# A helical minibinder against a Geminicoccus GreA/GreB family elongation factor

The site on this GreA/GreB family elongation factor from Geminicoccus posed a problem of mixed chemistry. Prolines and aliphatic side chains lay among arginines and acidic residues, spread over helices, loops and strands. A binder had to cover the nonpolar patches while leaving the neighbouring charges either paired or in water.

Target sequence: MSRAFVKETDDDTADALPDRPVSTERNLVTPSGYRQIEERLAYWRAQDMNAPADDLTAKARIARELRYWTARWSSAELIEPPAEPEQVVFGTTVTLRHPDDRMQVISLVGEDESAPEDGRIAWTAPLARALIGLEEGEVVRFHDEDLEIVTIEPVAESVG

Starting binder sequence: NIEKLEKKLKERKEILKIMKEILEYMEKIMEKFDEAIVKLEKLNDKKGLKNAQEIDKAYMKEYYNFKSDVQEEVWEVISLKFKLESEKEKEKKQ

The two are predicted to dock like this:
């Protein structure tokens, strides 16, 4: 058995790894989120081109990532943030007033765009689900706190 | 009060650190499943391959679920930091 046998006949080995779980939620993305998916695909395609032919495990991991990000790219639904939102929806930034008058700013974005340290949460996260559909001035109860929606704005394009 | 919030923040940060360490161990286990699966495929061991694939698939699902929990804990820490900073600002305005 030679390297040629392993390389040429082991396309099944590239597919041997189980898929990463893919979310069953709609894949809503902001323009920035769509670009992030495209960047992930480009990254893994480059890794595929550069992977050593005899590192079968690396090739299999790369193939799994390509299957995952291809699925995310294919299912992506590009949503432009609404310019003048009337209620909390995907692509909005919400300012919440806590019971102690503390203000908290969060943005509802795609699942792949989540960055809690930057105030971005997935639109499918529990807090986001509790807020969707509500208007400025409305109060939502979340984890035993009443949170008031102070402002609703379109999420800003956050390209670094 | 500020002292109570500082203690709670410290406790949540320690929990977050432990959760992140658990994720690292889980990732190392996943790497070993990948290696085993590729070897079993090359050996044409159909039963071993199927068993390893089924276990790895279930394990990855738990890994990504736990990773989501870690993101929620990050949010809890950030919320406490923001609350602490707000309370300190109120004290300065006295």
């Amino acid at each position: 058995m030679s390297r040629a046998f392993v390389k040429e006949t082991d396309d099944d080995t590239a597919d041997a790894l189980p898929d990463r779980p893919v979310s069953t939620e709609r894949n809503l993305v902001t323009p920035s989120g769509y670009r992030q998916i495209e960047e992930r695909l480009a990254y893994w395609r480059a890794q595929d081109m550069n992977a050593p032919a005899d590192d079968l495990t690396a090739k299999a991991r790369i193939a799994r990532e390509l299957r995952y990000w291809t699925a995310r790219w294919s299912s992506a639904e590009l949503i432009e943030p609404p310019a003048e939102p009337e209620q909390v929806v995907f692509g909005t930034t919400v300012t919440l007033r806590h019971p102690d008058d503390r203000m908290q700013v969060i943005s509802l974005v795609g699942e792949d765009e989540s960055a809690p340290e930057d105030g971005r949460i997935a639109w499918t996260a529990p807090l986001a689900r509790a807020l969707i559909g509500l208007e400025e001035g409305e109060v939502v109860r979340f984890h035993d706190e009443d949170l008031e929606i102070v402002t609703i704005e379109p999420v800003a394009e956050s390209v670094g | 009060n500020i002292e109570k919030l500082e203690k709670k923040l410290k406790e949540r940060k320690e929990i977050l650190k432990i959760m992140k360490e658990i994720l690292e161990y889980m990732e190392k286990i996943m790497e070993k499943f990948d290696e085993a699966i590729v070897k079993l495929e090359k050996l044409n061991d159909k039963k071993g391959l199927k068993n390893a694939q089924e276990i790895d698939k279930a394990y990855m699902k738990e890994y990504y679920n736990f990773k989501s929990d870690v993101q929620e804990e990050v949010w809890e820490v950030i919320s406490l930091k923001f609350k602490l900073e707000s309370e300190k600002e109120k004290e300065k305005k006295q």

The 94-residue binder met the target through two helices. Every structure and every effect on binding described here came from a computational prediction, and none was measured. Each design was made by mutating the parent sequence, meaning the best binder up to that point, and was compared with it.

1. Asp34Ser + Lys57Glu was predicted to be tolerated. In helix 1 of the binder, Asp34 had formed salt bridges with target Arg61 and Arg64. Serine hydrogen-bonded to the same arginines and still lay against target Leu17, which suggested that a neutral polar group could serve here. In helix 2, position 57 touched target Pro18 with either charge. Binder Glu31 lost its backbone hydrogen bond to target Arg61. With no net gain, the parent sequence was kept.

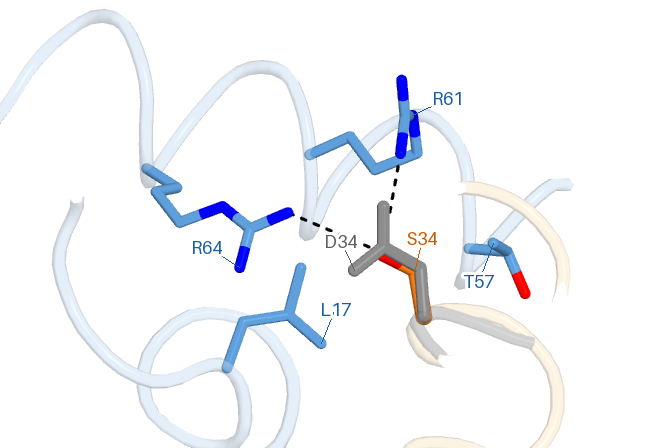
Asp34Ser, with the old side chain in gray, the new one in orange and target Leu17, Thr57, Arg61 and Arg64 in blue. In every panel, a dashed line is a polar contact in that particular model; the text counts only contacts that most of the models share.

2. With Glu31Arg + Lys57Pro, the modelled interface deteriorated. Binder Arg31 kept the backbone hydrogen bond to target Arg61 but brought a positive charge close to it. Binder Pro57 still touched target Pro18, although binder Gln53 lost that contact and binder Asp56 lost its salt bridge to target Arg64. Charge repulsion, distortion of helix 2 by proline, or both could have been responsible, and neither mutation was retained.

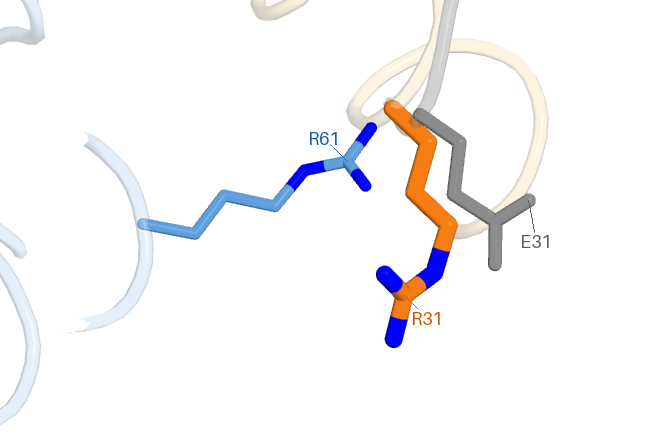
Glu31Arg beside target Arg61.

3. Asp56Ser + Gln71Asp outperformed the parent sequence in silico. Both mutations lay in helix 2. Binder Asp56 had rested against target Pro18 and paired with target Arg64, whereas serine only grazed the proline. Binder Gln71 had brushed target Ser114 and Pro116, and aspartate kept just a faint contact with the latter. The contacts did not explain the gain, and neither mutation was tested alone. Both were carried forward.

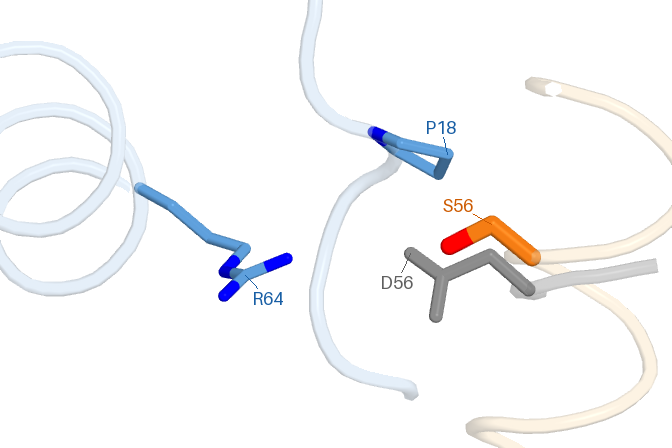
Asp56Ser with target Pro18 and Arg64.

4. Glu31Asp left predicted binding about the same. The shorter acid preserved the packing and backbone hydrogen bond with target Arg61 and added a salt bridge to it. Elsewhere, binder Lys83 paired with target Glu145. Ion pairs at a protein surface often barely repay the cost of displacing water, which may be why these brought no advantage. The parent sequence kept Glu31.

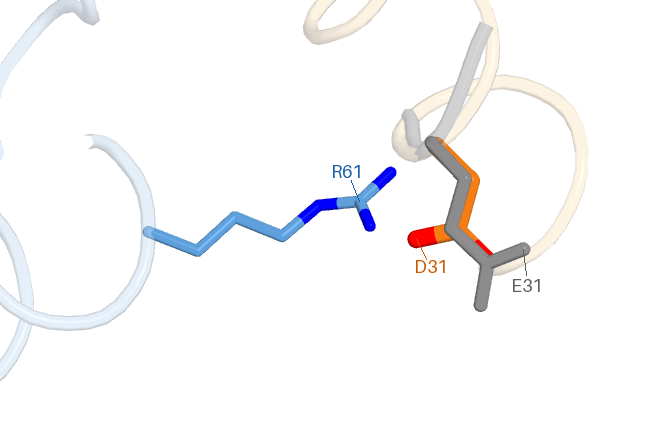
Glu31Asp next to target Arg61.

5. Ser79Thr was neutral in silico. Binder Ser79, in helix 2, had no stable contact with the target. Threonine, larger by a methyl group, just reached Arg102 and Gln104 on a target strand, while binder Val74 lost contact with target Glu117. These small shifts were consistent with the unchanged outcome, and the parent sequence stayed as it was.

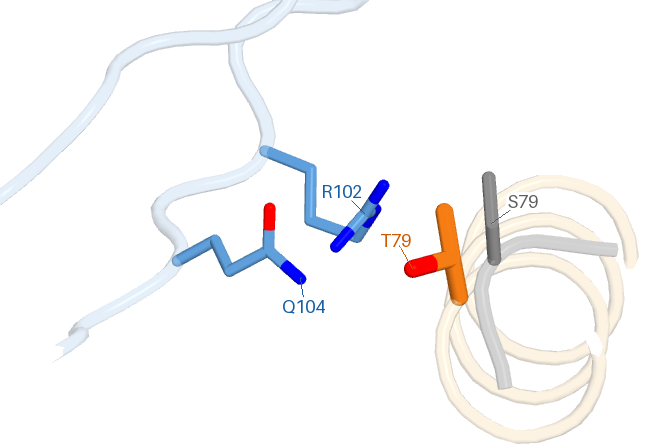
Ser79Thr with target Arg102 and Gln104.

6. Val38Arg + Phe82Met was predicted to bind more weakly. Binder Val38, in helix 1, had nestled among target Thr13, Leu56 and Thr57, and arginine kept only the last two. Nearby, binder Glu41 parted from target Thr13 and binder Lys42 from target Leu56. In helix 2, position 82 exchanged a contact with target Arg102 for one with target Gln104. A long, charged side chain plausibly fitted the methyl-rich patch less well than valine, although the methionine could also have contributed. The pair was discarded.

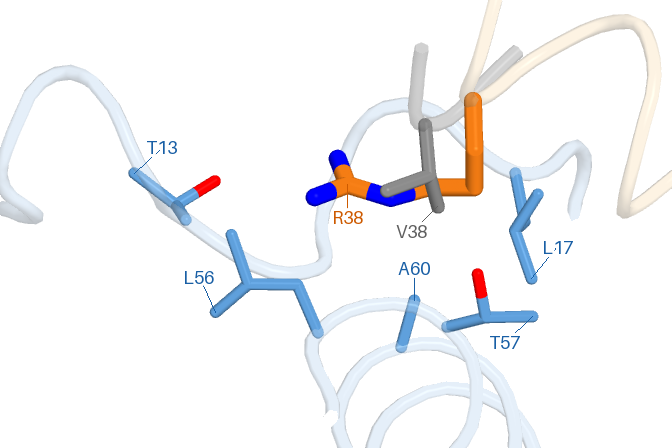
Val38Arg among target Thr13, Leu17, Leu56, Thr57 and Ala60.

7. Tyr64Glu + Lys90His was, by the model, about as likely to bind as the parent sequence. In helix 2, binder Tyr64 had hydrogen-bonded to target Arg20 and lain against both that residue and target Pro21. Glutamate kept only the proline contact, which binder Met60 now shared, perhaps in compensation. Near the binder's C terminus, histidine gave up the glancing contact of Lys90 with target Asp100. The tyrosine's hydrogen bond appeared dispensable, but neither mutation was adopted.

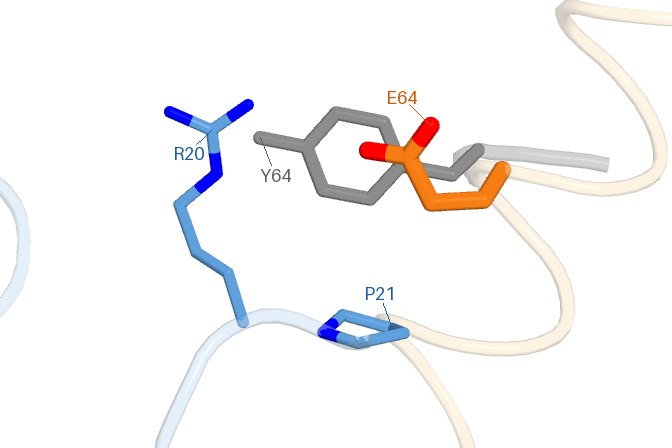
Tyr64Glu beside target Arg20 and Pro21.

8. Val38Tyr + Gln53Trp underperformed in silico. Tyrosine touched target Leu56 but lost the valine's contacts with target Thr13 and Thr57. Its binder neighbours Ile37 and Glu41 also came away from target Ala16 and Thr13, respectively. In helix 2, tryptophan preserved the glutamine's hydrogen bond to the backbone of target Ala16 and added packing against target Leu17 and Pro18. Further contacts appeared with target Pro126, His143 and Glu145. One reading was that the bulky tyrosine unseated helix 1 and outweighed these additions, though a cost from tryptophan could not be excluded. The parent sequence was retained.

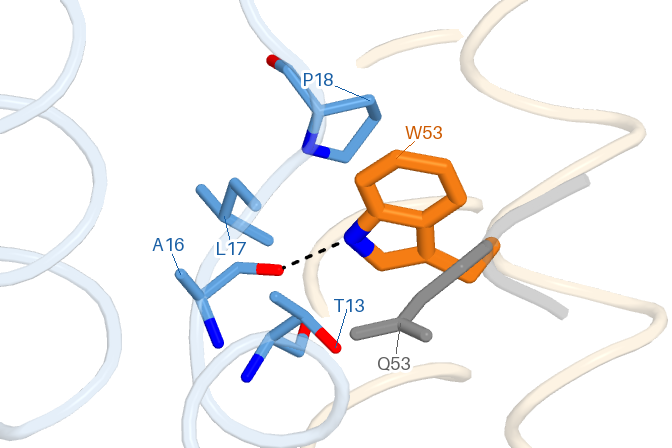
Gln53Trp with target Thr13, Ala16, Leu17 and Pro18.

9. With Trp75Leu, the modelled interface improved. Binder Trp75, in helix 2, had spanned target Gln104, Ile106, Pro116 and Ile121, while leucine touched only Pro116 and Ile121. Binder Met60 and Tyr64 also lost their packing against target Arg20. The gain belonged to this single mutation, yet no added contact accounted for it. Possibly a smaller aliphatic side chain settled against this largely nonpolar patch more easily than the rigid indole. Leu75 entered the parent sequence.

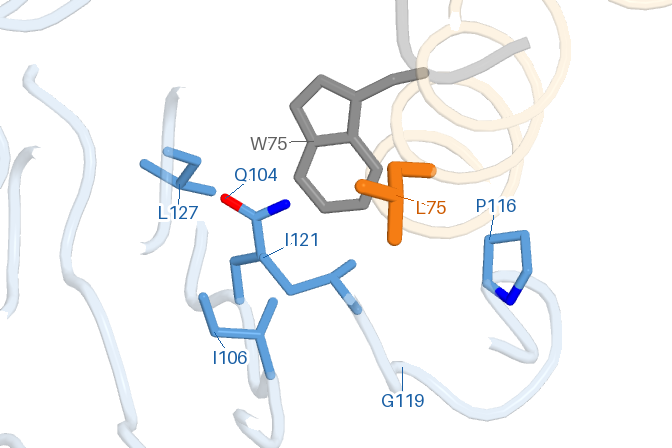
Trp75Leu with target Gln104, Ile106, Pro116, Ile121 and Leu127.

10. Lys10Ala made no appreciable difference to predicted binding. Neither lysine nor alanine at this early position in helix 1 had a lasting contact with the target, so removing the charge presumably left the interface undisturbed. The mutation was not carried forward.

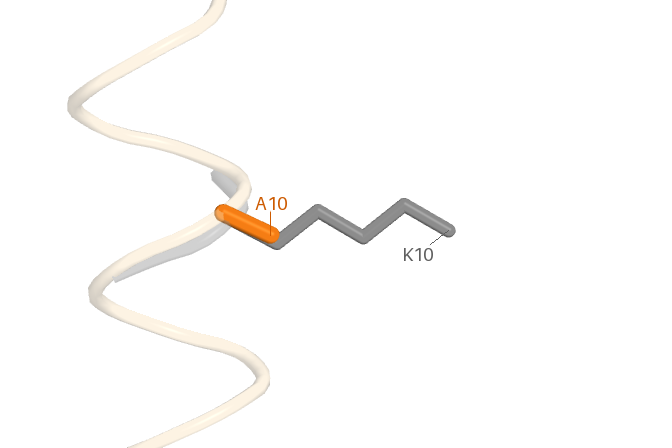
Lys10Ala, with the old binder superimposed on the new pose and no target residue near enough to draw.

11. Val38Pro + Asp71Asn was predicted to be severely damaging. Where binder Val38 had sat closely against target Thr13, Leu56 and Thr57, proline only skimmed the patch. Along the same helix, binder Ile37, Glu41 and Lys42 lost contact with target Pro18, Ala16 and Leu56, respectively, and new contacts from helix 2 did not compensate. Position 71 touched target Pro116 as either acid or amide. Proline cannot donate a helical backbone hydrogen bond, so disruption of helix 1 was the likelier cause, although the loss of charge at 71 was not tested separately. Both mutations were dropped.

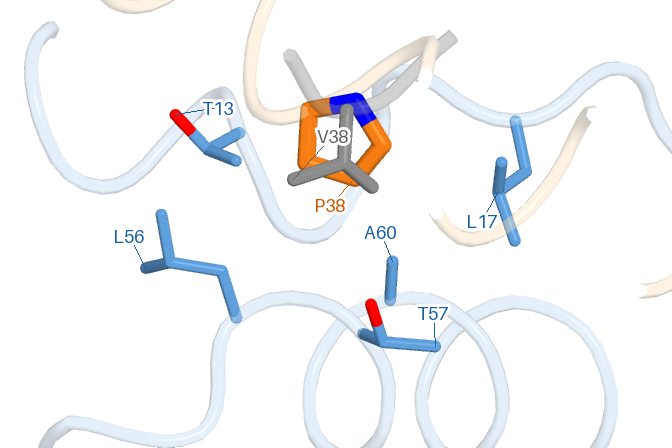
Val38Pro facing target Thr13, Leu17, Leu56, Thr57 and Ala60.

12. Glu41Pro + Leu80Asn was tolerated in the model. Binder Glu41 had lain against target Asp12, Thr13 and Ala16, with its negative charge close to that of the aspartate. Proline made no steady contact, and binder Lys42 left target Leu56. Relief of repulsion may have offset the lost packing. In helix 2, position 80 went from no contact to a light touch on target Arg102. Binder Lys8 also approached that arginine, and binder Ser79 met target Gln104. The parent sequence was unchanged.

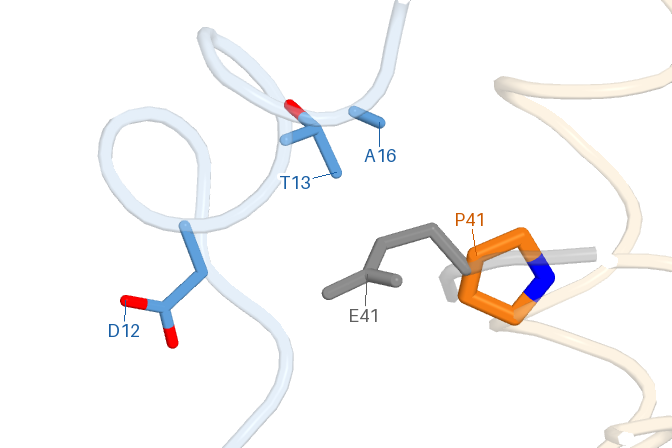
Glu41Pro with target Asp12, Thr13 and Ala16.

13. Ser79Thr + Phe82Gln was predicted to be advantageous. In the parent sequence, which now carried Leu75, binder Ser79 had hydrogen-bonded to target Arg102 and binder Phe82 had leaned on target Met103. Threonine bonded to target Gln104 instead, and glutamine lightly brushed target Arg102 and Gln104. Binder Tyr64 and Glu72 gained packing against target Arg20 and Pro126, respectively, while Leu75 lost target Pro116. Polar residues may have suited this polar face of the strand. Ser79Thr alone had been neutral in design 5, but with Trp75 present, so the credit could not be assigned to either mutation. Both were carried forward.

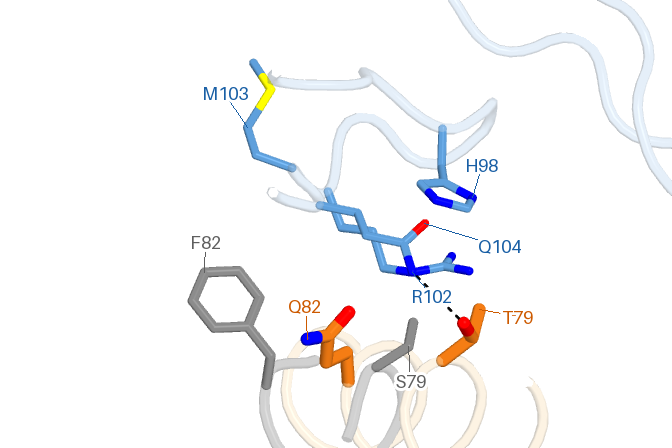
Ser79Thr + Phe82Gln with target His98, Arg102, Met103 and Gln104.

14. Glu41Gln + Gln82Glu performed about as well as the parent sequence in silico. With the amide at binder position 41, contact shifted from target Ala16 to target Thr13. Binder Glu82 remained at the fringe of target Arg102 and Gln104, as glutamine had been, and binder Lys83 no longer sat near the like charge of that arginine. Both positions seemed to accept an acid or an amide, unless opposing effects cancelled. Neither mutation was kept.

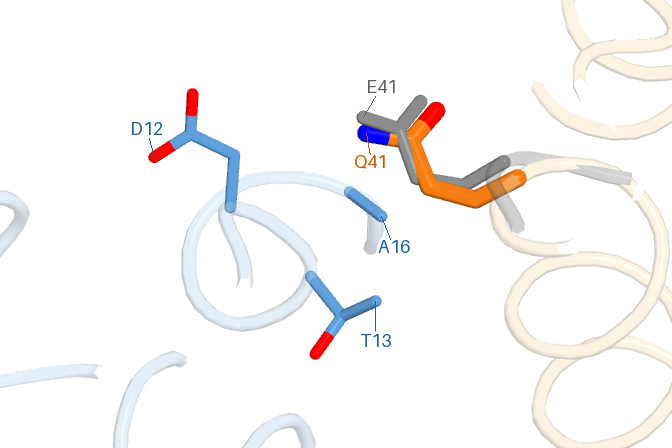
Glu41Gln near target Asp12, Thr13 and Ala16.

15. Val38Ile + Ser56Trp was less likely to bind, by the model. Although only a methylene larger than valine, isoleucine lost target Thr13 and Leu56, kept Thr57, and reached target Leu17 and Ala60. Binder Ser56 had scarcely met target Pro18, whereas tryptophan covered target Pro18, Asp19 and Arg64. Binder Met60 also gained target Pro21, and binder Lys83 paired with target Glu145. Added bulk at either mutated position may have shifted the helices unfavourably despite these contacts, and the pair was rejected.

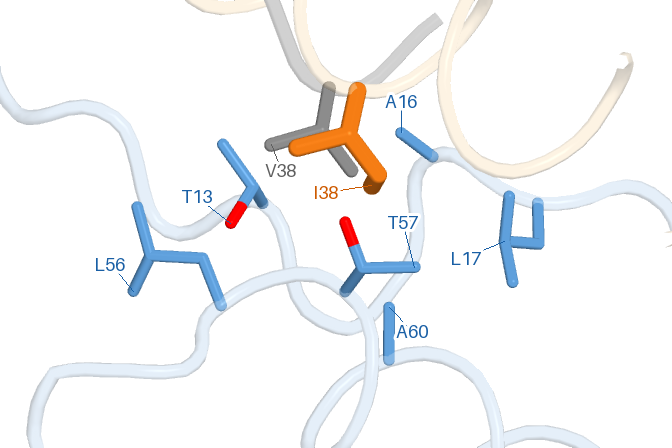
Val38Ile among target Thr13, Leu17, Leu56, Thr57 and Ala60.

The best binder overall was design 13, which carried Asp56Ser + Gln71Asp + Trp75Leu + Ser79Thr + Phe82Gln. It far outperformed the starting sequence in silico, and its interface was predicted with confidence.

Final binder sequence: NIEKLEKKLKERKEILKIMKEILEYMEKIMEKFDEAIVKLEKLNDKKGLKNAQEISKAYMKEYYNFKSDVDEEVLEVITLKQKLESEKEKEKKQ

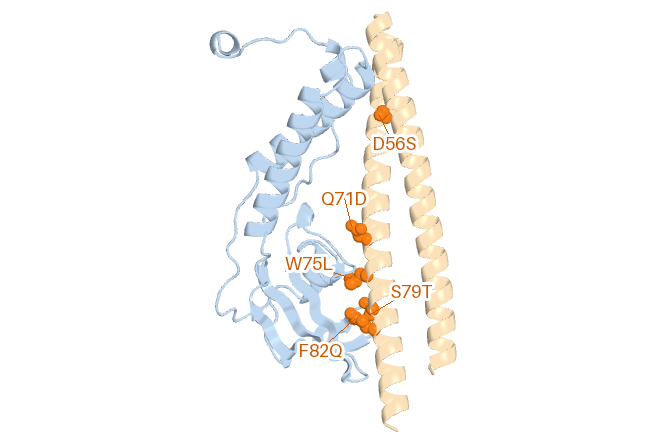
The whole final complex, with the target in pale blue, the binder in pale orange and the side chains that differ from the start as orange spheres.

On helix 1, the predictions favoured compact nonpolar side chains flanked by polar ones. Binder Ile37 covered target Ala16, Leu17 and Pro18, and binder Val38 fitted against target Thr13, Leu56 and Thr57. Every design that replaced this valine lost its close contact with target Thr13 and fared worse, though each carried a second mutation. Binder Glu31 met target Arg61, and binder Asp34 paired with target Arg61 and Arg64. Either acid served at 31, and serine was tolerated at 34.

On helix 2, binder Gln53, Lys57, Met60 and Tyr64 followed the target from Ala16 to Pro21, with glutamate tolerated at 57 and 64. Binder Asp71, Val74 and Ile78 lined target Pro116 and Glu117. The predictions favoured serine at 56 together with aspartate at 71, leucine over tryptophan at 75 against target Ile121, and a hydrogen-bonding threonine at 79 together with a polar residue at 82 near target Gln104.

The features to avoid, all inferred from paired mutations, were a larger residue or proline at binder position 38, a positive charge at 31 beside target Arg61, proline at 57, and possibly tryptophan at 53 or 56. Extra salt bridges and broader aromatic contact did not reliably help. The predictions favoured modestly sized side chains matched to the polarity of the target surface opposite them.